User: What is the target, and where does the binder sit on it?

Reply: It is a four-helix bundle protein from Phycisphaerae, possibly one domain of a longer chain. The site is mostly helical, with nonpolar side chains bordered by charged residues and loops.

User: Here are the starting sequences.

Target: MAEINSYRDLIAWQKAYALGKHVYALASTLPDAERFGLVASIRRLSYSISSHIAQGYGRGNTQDYIWFLKQARGDIYVLDTQLMFALDFRYLEEQAYRKAKSELDEAERVLAGLIRSIGGKGT

Starting minibinder, 66 residues: MSKAEKFLEDYDKLVDAYDDWLDENPDGDLSDFEKDYKENGDDDVSPEIAEEFFQEIRAILEHLAQ

Predicted structure:
Amino acid sequence: MAEINSYRDLIAWQKAYALGKHVYALASTLPDAERFGLVASIRRLSYSISSHIAQGYGRGNTQDYIWFLKQARGDIYVLDTQLMFALDFRYLEEQAYRKAKSELDEAERVLAGLIRSIGGKGT
Amino acid sequence: MSKAEKFLEDYDKLVDAYDDWLDENPDGDLSDFEKDYKENGDDDVSPEIAEEFFQEIRAILEHLAQ
């Protein structure tokens, strides 16, 4: 029985929410010099990805939903870039980066698949 | 292959299959695809993952129809 009664039951939302919790905590390990830079930005992105998925679910039509899902995917790409800066600036060890990157890639792939499946042949 | 990697691989295969099927069946719906997939789908895709895919897409499309 399919019991999806809320946006919280969506796999894409669950992956984005788990990613968000992880990178929010990871942002706290960055230097205090980045408090208003990468830390603030990563924390904001940690919330926004799953929030866009939830917001799209609340719109009640396919075109609006796809638009918000694409916003979430865009935020994933911004987060991906900022994690690479954190690695290259040596704020993150390779192991910590690879774990976050793996979760980010999972969320991105599920989200991209959802966008394709709902948007399909241009409906 | 880890469980997470298997999940993503199977999910991608299902998305690709549905997308391709819709191109060939423009008047079809998810129920039509699910029936076809159970008869003709990829044996390497986990049945549990396929069921999760169908349930999620079905629930979203039903929600959007309201």

How do they meet?

Reply: All structures and binding outcomes here are computed, and none is measured. The binder's first helix lies along target Glu106 to Ser117, with binder Asp12 forming a salt bridge to target Arg109, and binder Asp16 and Asp19 to target Arg116. Its third helix covers target Leu10, Ile11, Tyr65, Leu114 and Ile118. This design is the baseline until a mutant improves on it.

User: What does Glu56Ser/Ile60Tyr/Leu64Ile do in the third helix?

Reply: Predicted binding is weaker. In the baseline, binder Glu56 hydrogen-bonds to the backbone of target Ile11, Ile60 sits against target Leu10, Tyr65, Leu114 and Ile118, and Leu64 covers target Gly60 to Thr62. Serine may be too short or tyrosine too bulky, but the mutant cannot be placed reliably and the causes are inseparable.

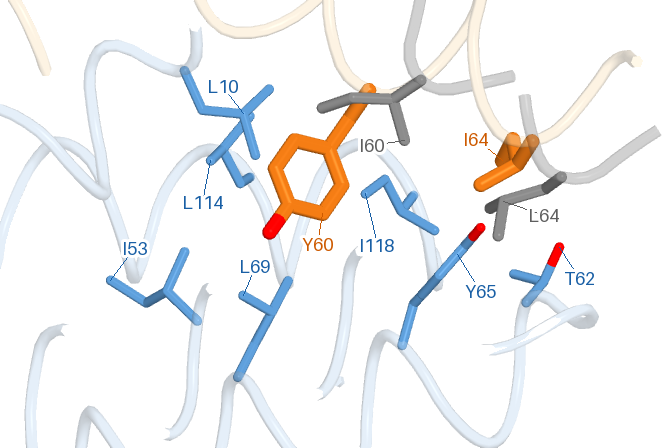
Ile60Tyr and Leu64Ile near target Leu10, Tyr65 and Ile118, with old side chains gray, new ones orange and target residues blue. Only one of the repeated predictions is pictured each time, with dashes for its possible hydrogen bonds; the description keeps to bonds found in a majority of the models.

User: And Glu9Met/Glu52Gly/Leu64Gln?

Reply: Predicted affinity is about the same. Binder Glu9 has no lasting contact and Glu52 only grazes target Ile11, so they have little to lose. Leu64 does pack against the target, but the mutant's pose is too uncertain to show whether glutamine replaces it.

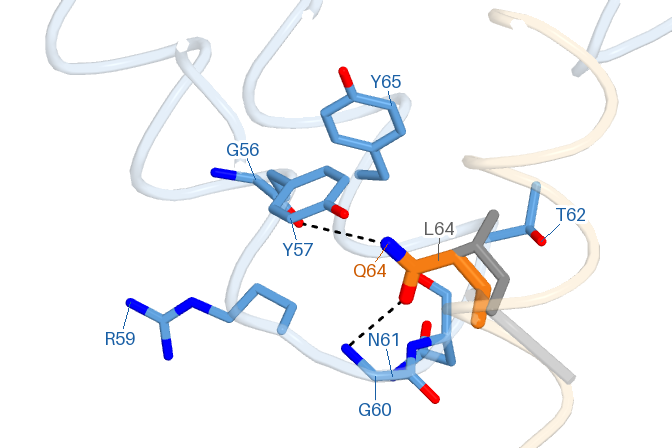
Leu64Gln beside target Gly60, Asn61, Thr62 and Tyr65.

User: What about Leu8Val/Glu56Asn/Ala59Glu?

Reply: Predicted binding is essentially unchanged. In the baseline, binder Leu8 rests on target Glu106 and Arg109, while Glu56 and Ala59 both touch target Ile4. No dependable pose emerges for the mutant, and opposing effects could be cancelling.

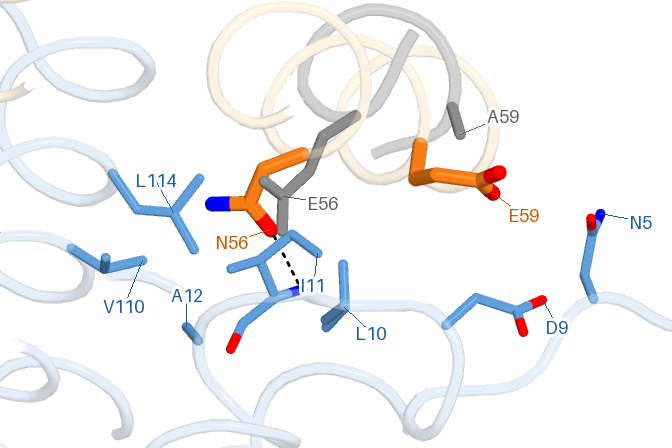
Glu56Asn and Ala59Glu near target Asp9, Leu10 and Ile11.

User: How does Asp12Lys/Pro26Val/Gln55Ser fare?

Reply: It is predicted to bind worse. Binder Pro26 lies in a loop without steady target contact, and Gln55 touches target Met1. Lysine in place of Asp12 could repel its former partner, target Arg109, though three substitutions and an uncertain pose leave that a guess.

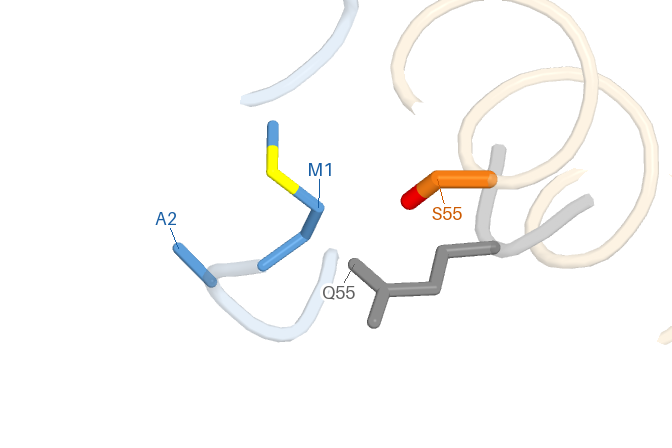
Gln55Ser beside target Met1 and Ala2.

User: What happens with Leu8Met/Glu56Arg/Leu64Ile?

Reply: Predicted affinity is lower. All three replace contacting residues, and the new arrangement is unresolved. Arginine reverses the charge at binder position 56, perhaps a poor match for the backbone of target Ile11, but either of the other substitutions could contribute.

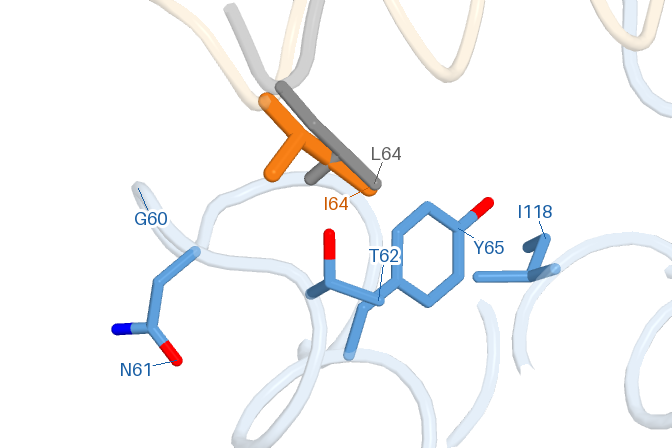
Leu64Ile near target Asn61, Thr62 and Tyr65.

User: And Leu8Tyr alone?

Reply: This mutant is predicted to bind worse. The space binder Leu8 occupies against target Glu106 and Arg109 may be too shallow for an aromatic ring, although there is no trustworthy pose to confirm crowding.

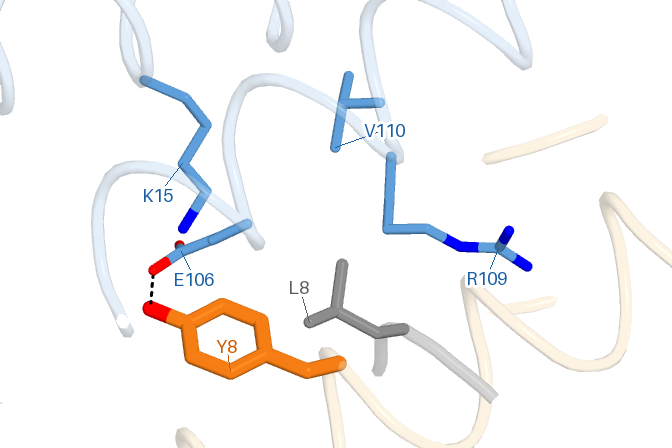
Leu8Tyr near target Glu106, Arg109 and Val110.

User: What does Phe53Ala do?

Reply: Predicted binding is weaker. Binder Phe53, in the third helix, only brushes target Ser117, and the mutant's placement is unclear, so contacts do not explain the loss. The ring may support the binder's own fold.

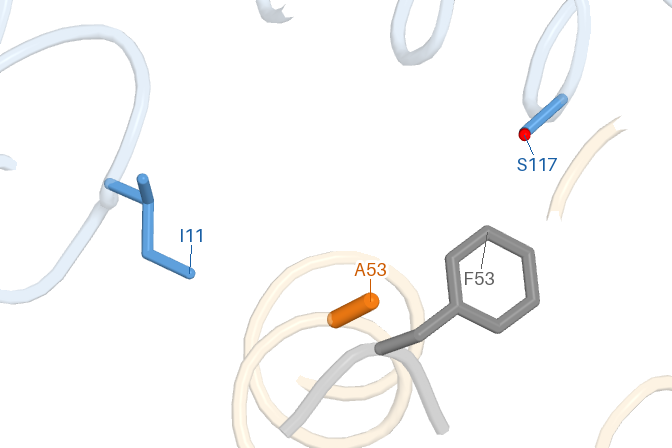
Phe53Ala with target Ile11 and Ser117.

User: How about Gln55Val?

Reply: Predicted affinity holds about level. Binder Gln55 touches target Met1, and valine touches target Ala2 instead. Trading one contact at the chain's tip for another seems to matter little.

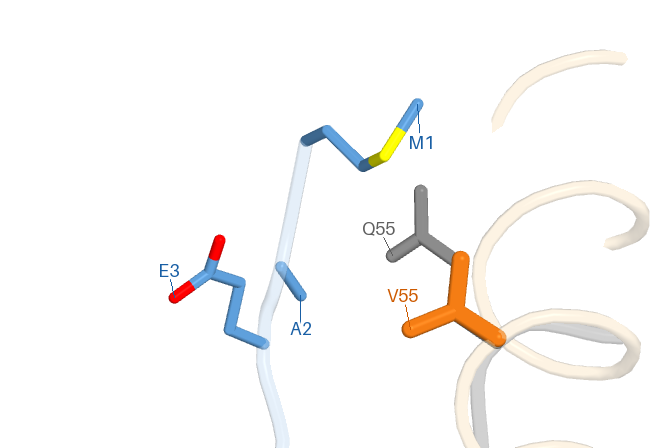
Gln55Val beside target Met1, Ala2 and Glu3.

User: What does Leu8Val do by itself?

Reply: Predicted binding is stronger, and this becomes the baseline. Binder Val8 packs against target Asp105 and Arg109, where leucine met Glu106 and Arg109. Binder Ala4 now reaches target Ser102 and Glu106, and binder Asp19 adds packing against target Arg116. A smaller side chain may let the first helix settle closer, which fits tyrosine's result. The earlier mutant containing valine may have had this benefit masked.

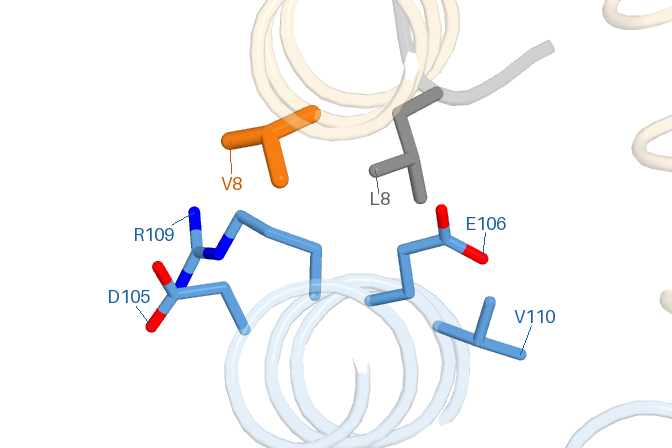
Leu8Val against target Asp105, Glu106 and Arg109.

User: And Asp12Leu on that baseline?

Reply: Predicted affinity is much lower. Binder Asp12 both packs against target Arg109 and pairs with its charge. Leucine cannot form that salt bridge, and no reliable pose remains. Together with the lysine mutant, this suggests the position needs a negative charge.

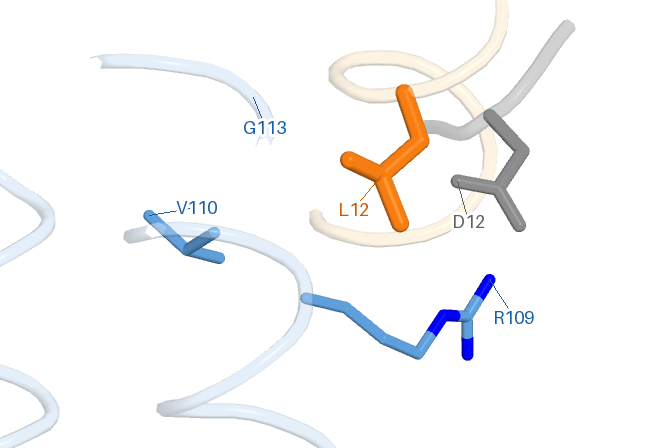
Asp12Leu near target Arg109, Val110 and Gly113.

User: What about Asp19Glu?

Reply: It is predicted to bind better and is carried forward. Binder Asp19 bridges to target Arg116 and Lys121, whereas glutamate keeps only the Arg116 bridge and packing. Binder Ala59 also loses target Ile4. These contacts do not explain the gain, though glutamate's greater preference for helices could help.

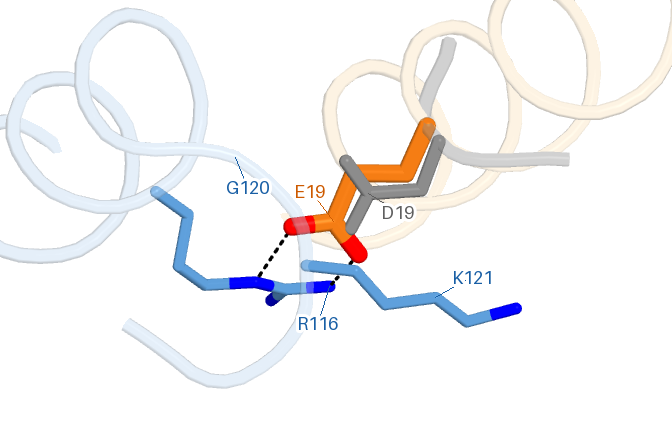
Asp19Glu with target Arg116, Gly120 and Lys121.

User: How does Phe7Leu/Glu56Asp/Leu61Gln compare?

Reply: Predicted binding is much stronger, making this the baseline. Binder Leu7 keeps phenylalanine's contacts with target Glu106 and Val110 but leaves Lys15. Binder Asp56 retains hydrogen bonds to the backbone of target Ile11 and Ala12 and adds packing against Leu114. Binder position 61 gives up a marginal touch on target Ile118.

Elsewhere, binder Glu52 packs against target Ile11, binder Phe53 against target Ser117, and binder Gln55 hydrogen-bonds to the backbone of target Asp9, while binder Glu19 loses its packing on target Arg116. Shorter side chains may seat the third helix more snugly, but this mutant alone cannot assign credit.

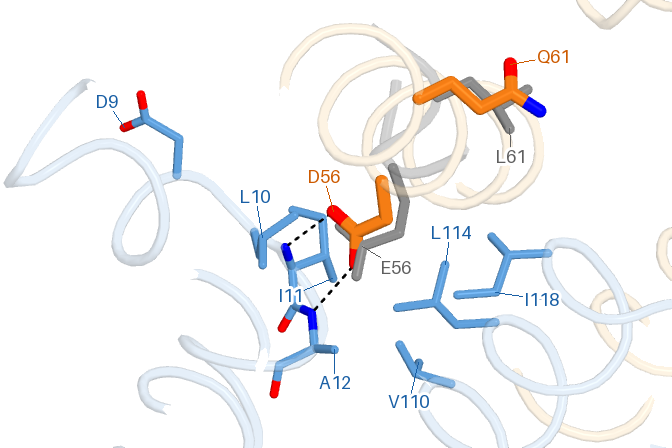
Glu56Asp and Leu61Gln with target Leu10, Ile11, Ala12, Leu114 and Ile118.

User: What does Leu7Met/Val15Ala/Gln66Leu do?

Reply: It is predicted to bind far worse. Binder Met7 moves from target Glu106 and Val110 to Ile11 and Lys15. Binder Ala15 keeps target Gly113 but loses Arg116, and position 66 makes no steady contact either way. Binder Ala4 lets go of the target and Tyr11 loses target Arg109. Despite new contacts, including a bridge from binder Asp12 to target Arg116, the first helix seems to shift into a poorer fit.

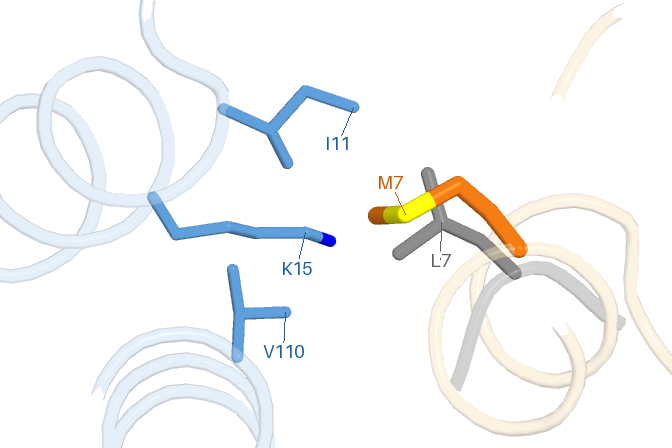
Leu7Met near target Ile11, Lys15 and Val110, with the old binder laid onto the new pose.

User: And Lys3Leu/Tyr11Phe/Glu19Tyr?

Reply: Predicted affinity is far lower. Replacing binder Lys3 removes a like charge near target Lys15, but binder Tyr11, lying on target Arg109 and Val110, loses its hydroxyl, and tyrosine cannot keep binder Glu19's salt bridge to target Arg116. That lost charge is a plausible cause, unproven with three substitutions and an unresolved pose.

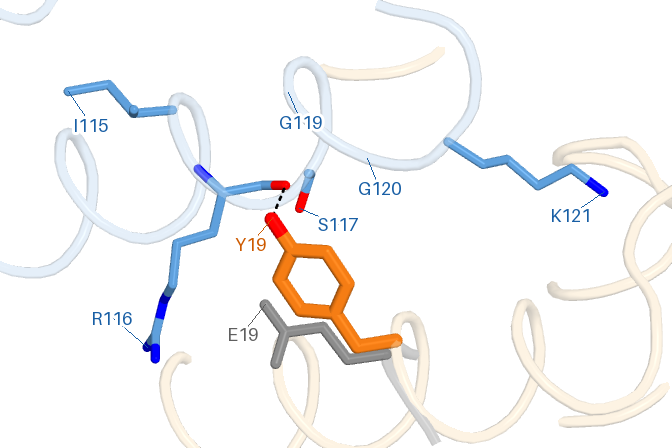
Glu19Tyr near target Arg116, Ser117 and Lys121.

User: What if Leu7Phe restores the original residue?

Reply: Predicted binding is weaker. Binder Phe7 keeps target Glu106 and Val110 and regains Lys15, while binder Ile57 and Leu64 pick up target Leu114 and Gly60. The added contacts do not explain the loss; compact leucine may simply fit better. This does isolate leucine as a contributor to the earlier three-substitution gain.

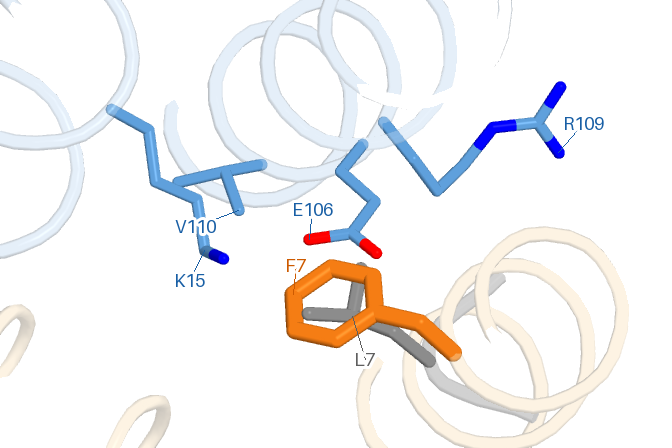
Leu7Phe with target Lys15, Glu106 and Val110.

User: How about Tyr18Gln?

Reply: Predicted affinity is about the same, so the baseline stays. Binder Tyr18 rests on target Ser117. Glutamine does too, adding hydrogen bonds to its side chain and backbone, which may only replace bonds to water.

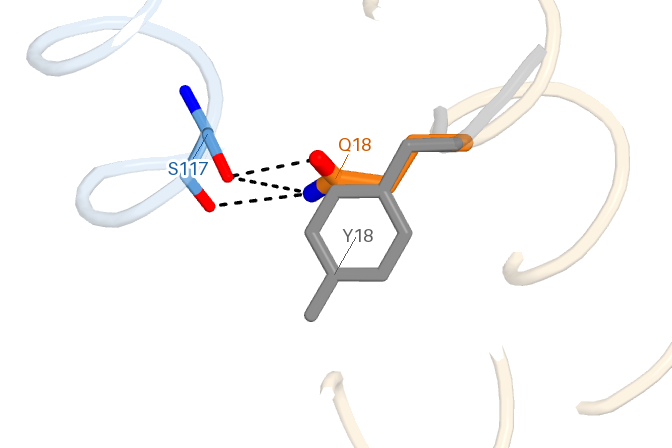
Tyr18Gln beside target Ser117.

User: And Tyr18Trp?

Reply: Predicted binding is again essentially unchanged, and tyrosine stays. Tryptophan keeps the packing on target Ser117 and adds a hydrogen bond to its backbone. Binder position 18 appears to tolerate quite different sizes.

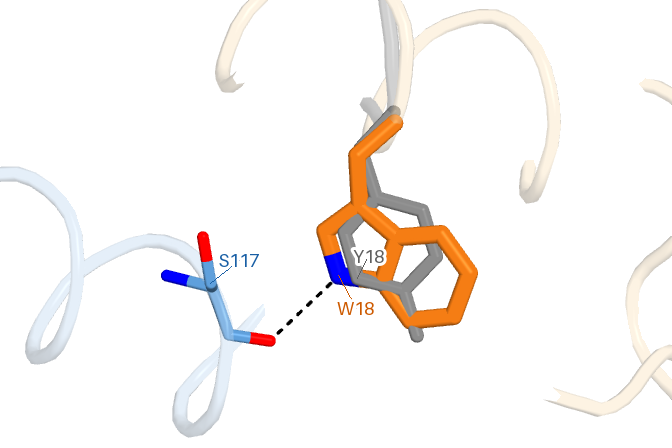
Tyr18Trp beside target Ser117.

User: What does Tyr18His/Asp56Tyr/Ile60Phe do?

Reply: It is predicted to bind much worse, and its pose is uncertain. Given the tolerance at binder position 18, suspicion falls on the other two substitutions. Tyrosine removes the carboxylate that bonds to the backbone of target Ile11 and Ala12, and phenylalanine may crowd target Leu10, Tyr65, Leu114 and Ile118. Neither is isolated.

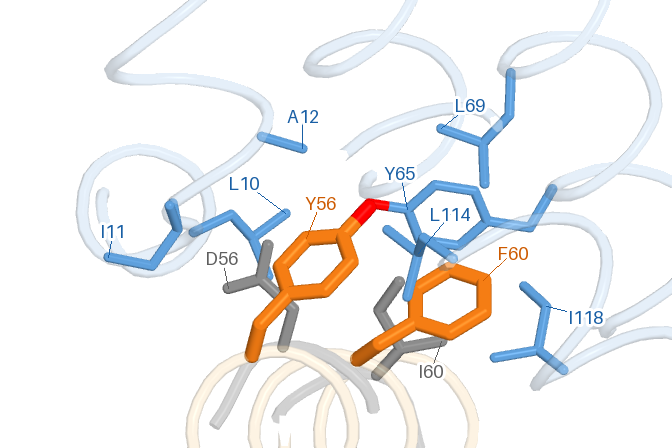
Asp56Tyr and Ile60Phe near target Leu10, Ile11, Tyr65 and Leu114, with the mutant laid onto the baseline's pose.

User: Which design is best overall?

Reply: The one carrying Phe7Leu/Leu8Val/Asp19Glu/Glu56Asp/Leu61Gln. Its predicted binding is much stronger than the starting design's, and its interface is modelled with confidence.

Its sequence: MSKAEKLVEDYDKLVDAYEDWLDENPDGDLSDFEKDYKENGDDDVSPEIAEEFFQDIRAIQEHLAQ

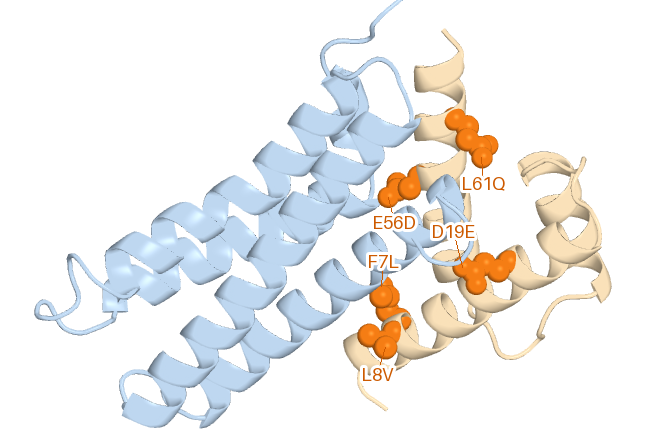
The whole final complex, with the target pale blue, the binder pale orange and side chains that differ from the start as orange spheres.

User: So what does this target want from a binder?

Reply: On the first helix, the predictions favor compact nonpolar residues, Leu7 and Val8, against the target's Asp105 to Val110 stretch, with binder Tyr11 and Val15 continuing the packing. They also favor acids facing the target's positive charges. The clearest case is binder Asp12 with target Arg109. Binder Asp16 and Glu19 pair with target Arg116, and binder Asp23 with target Lys121, though positions 16 and 23 are never varied.

On the third helix, the favored design has a short acid, Asp56, at the backbone of target Ile11 and Ala12, and an aliphatic Ile60 against target Leu10, Tyr65, Leu114 and Ile118. Both preferences rest on combined substitutions. Binder position 18 accepts tyrosine, glutamine or tryptophan.

The predictions argue against removing the acid at binder position 12, trimming Phe53 to alanine, and placing aromatic rings at positions 7 and 8 or, less certainly, 19, 56 and 60. Extra contacts alone do not ensure higher predicted affinity here, where fit and matching charge appear to count for more.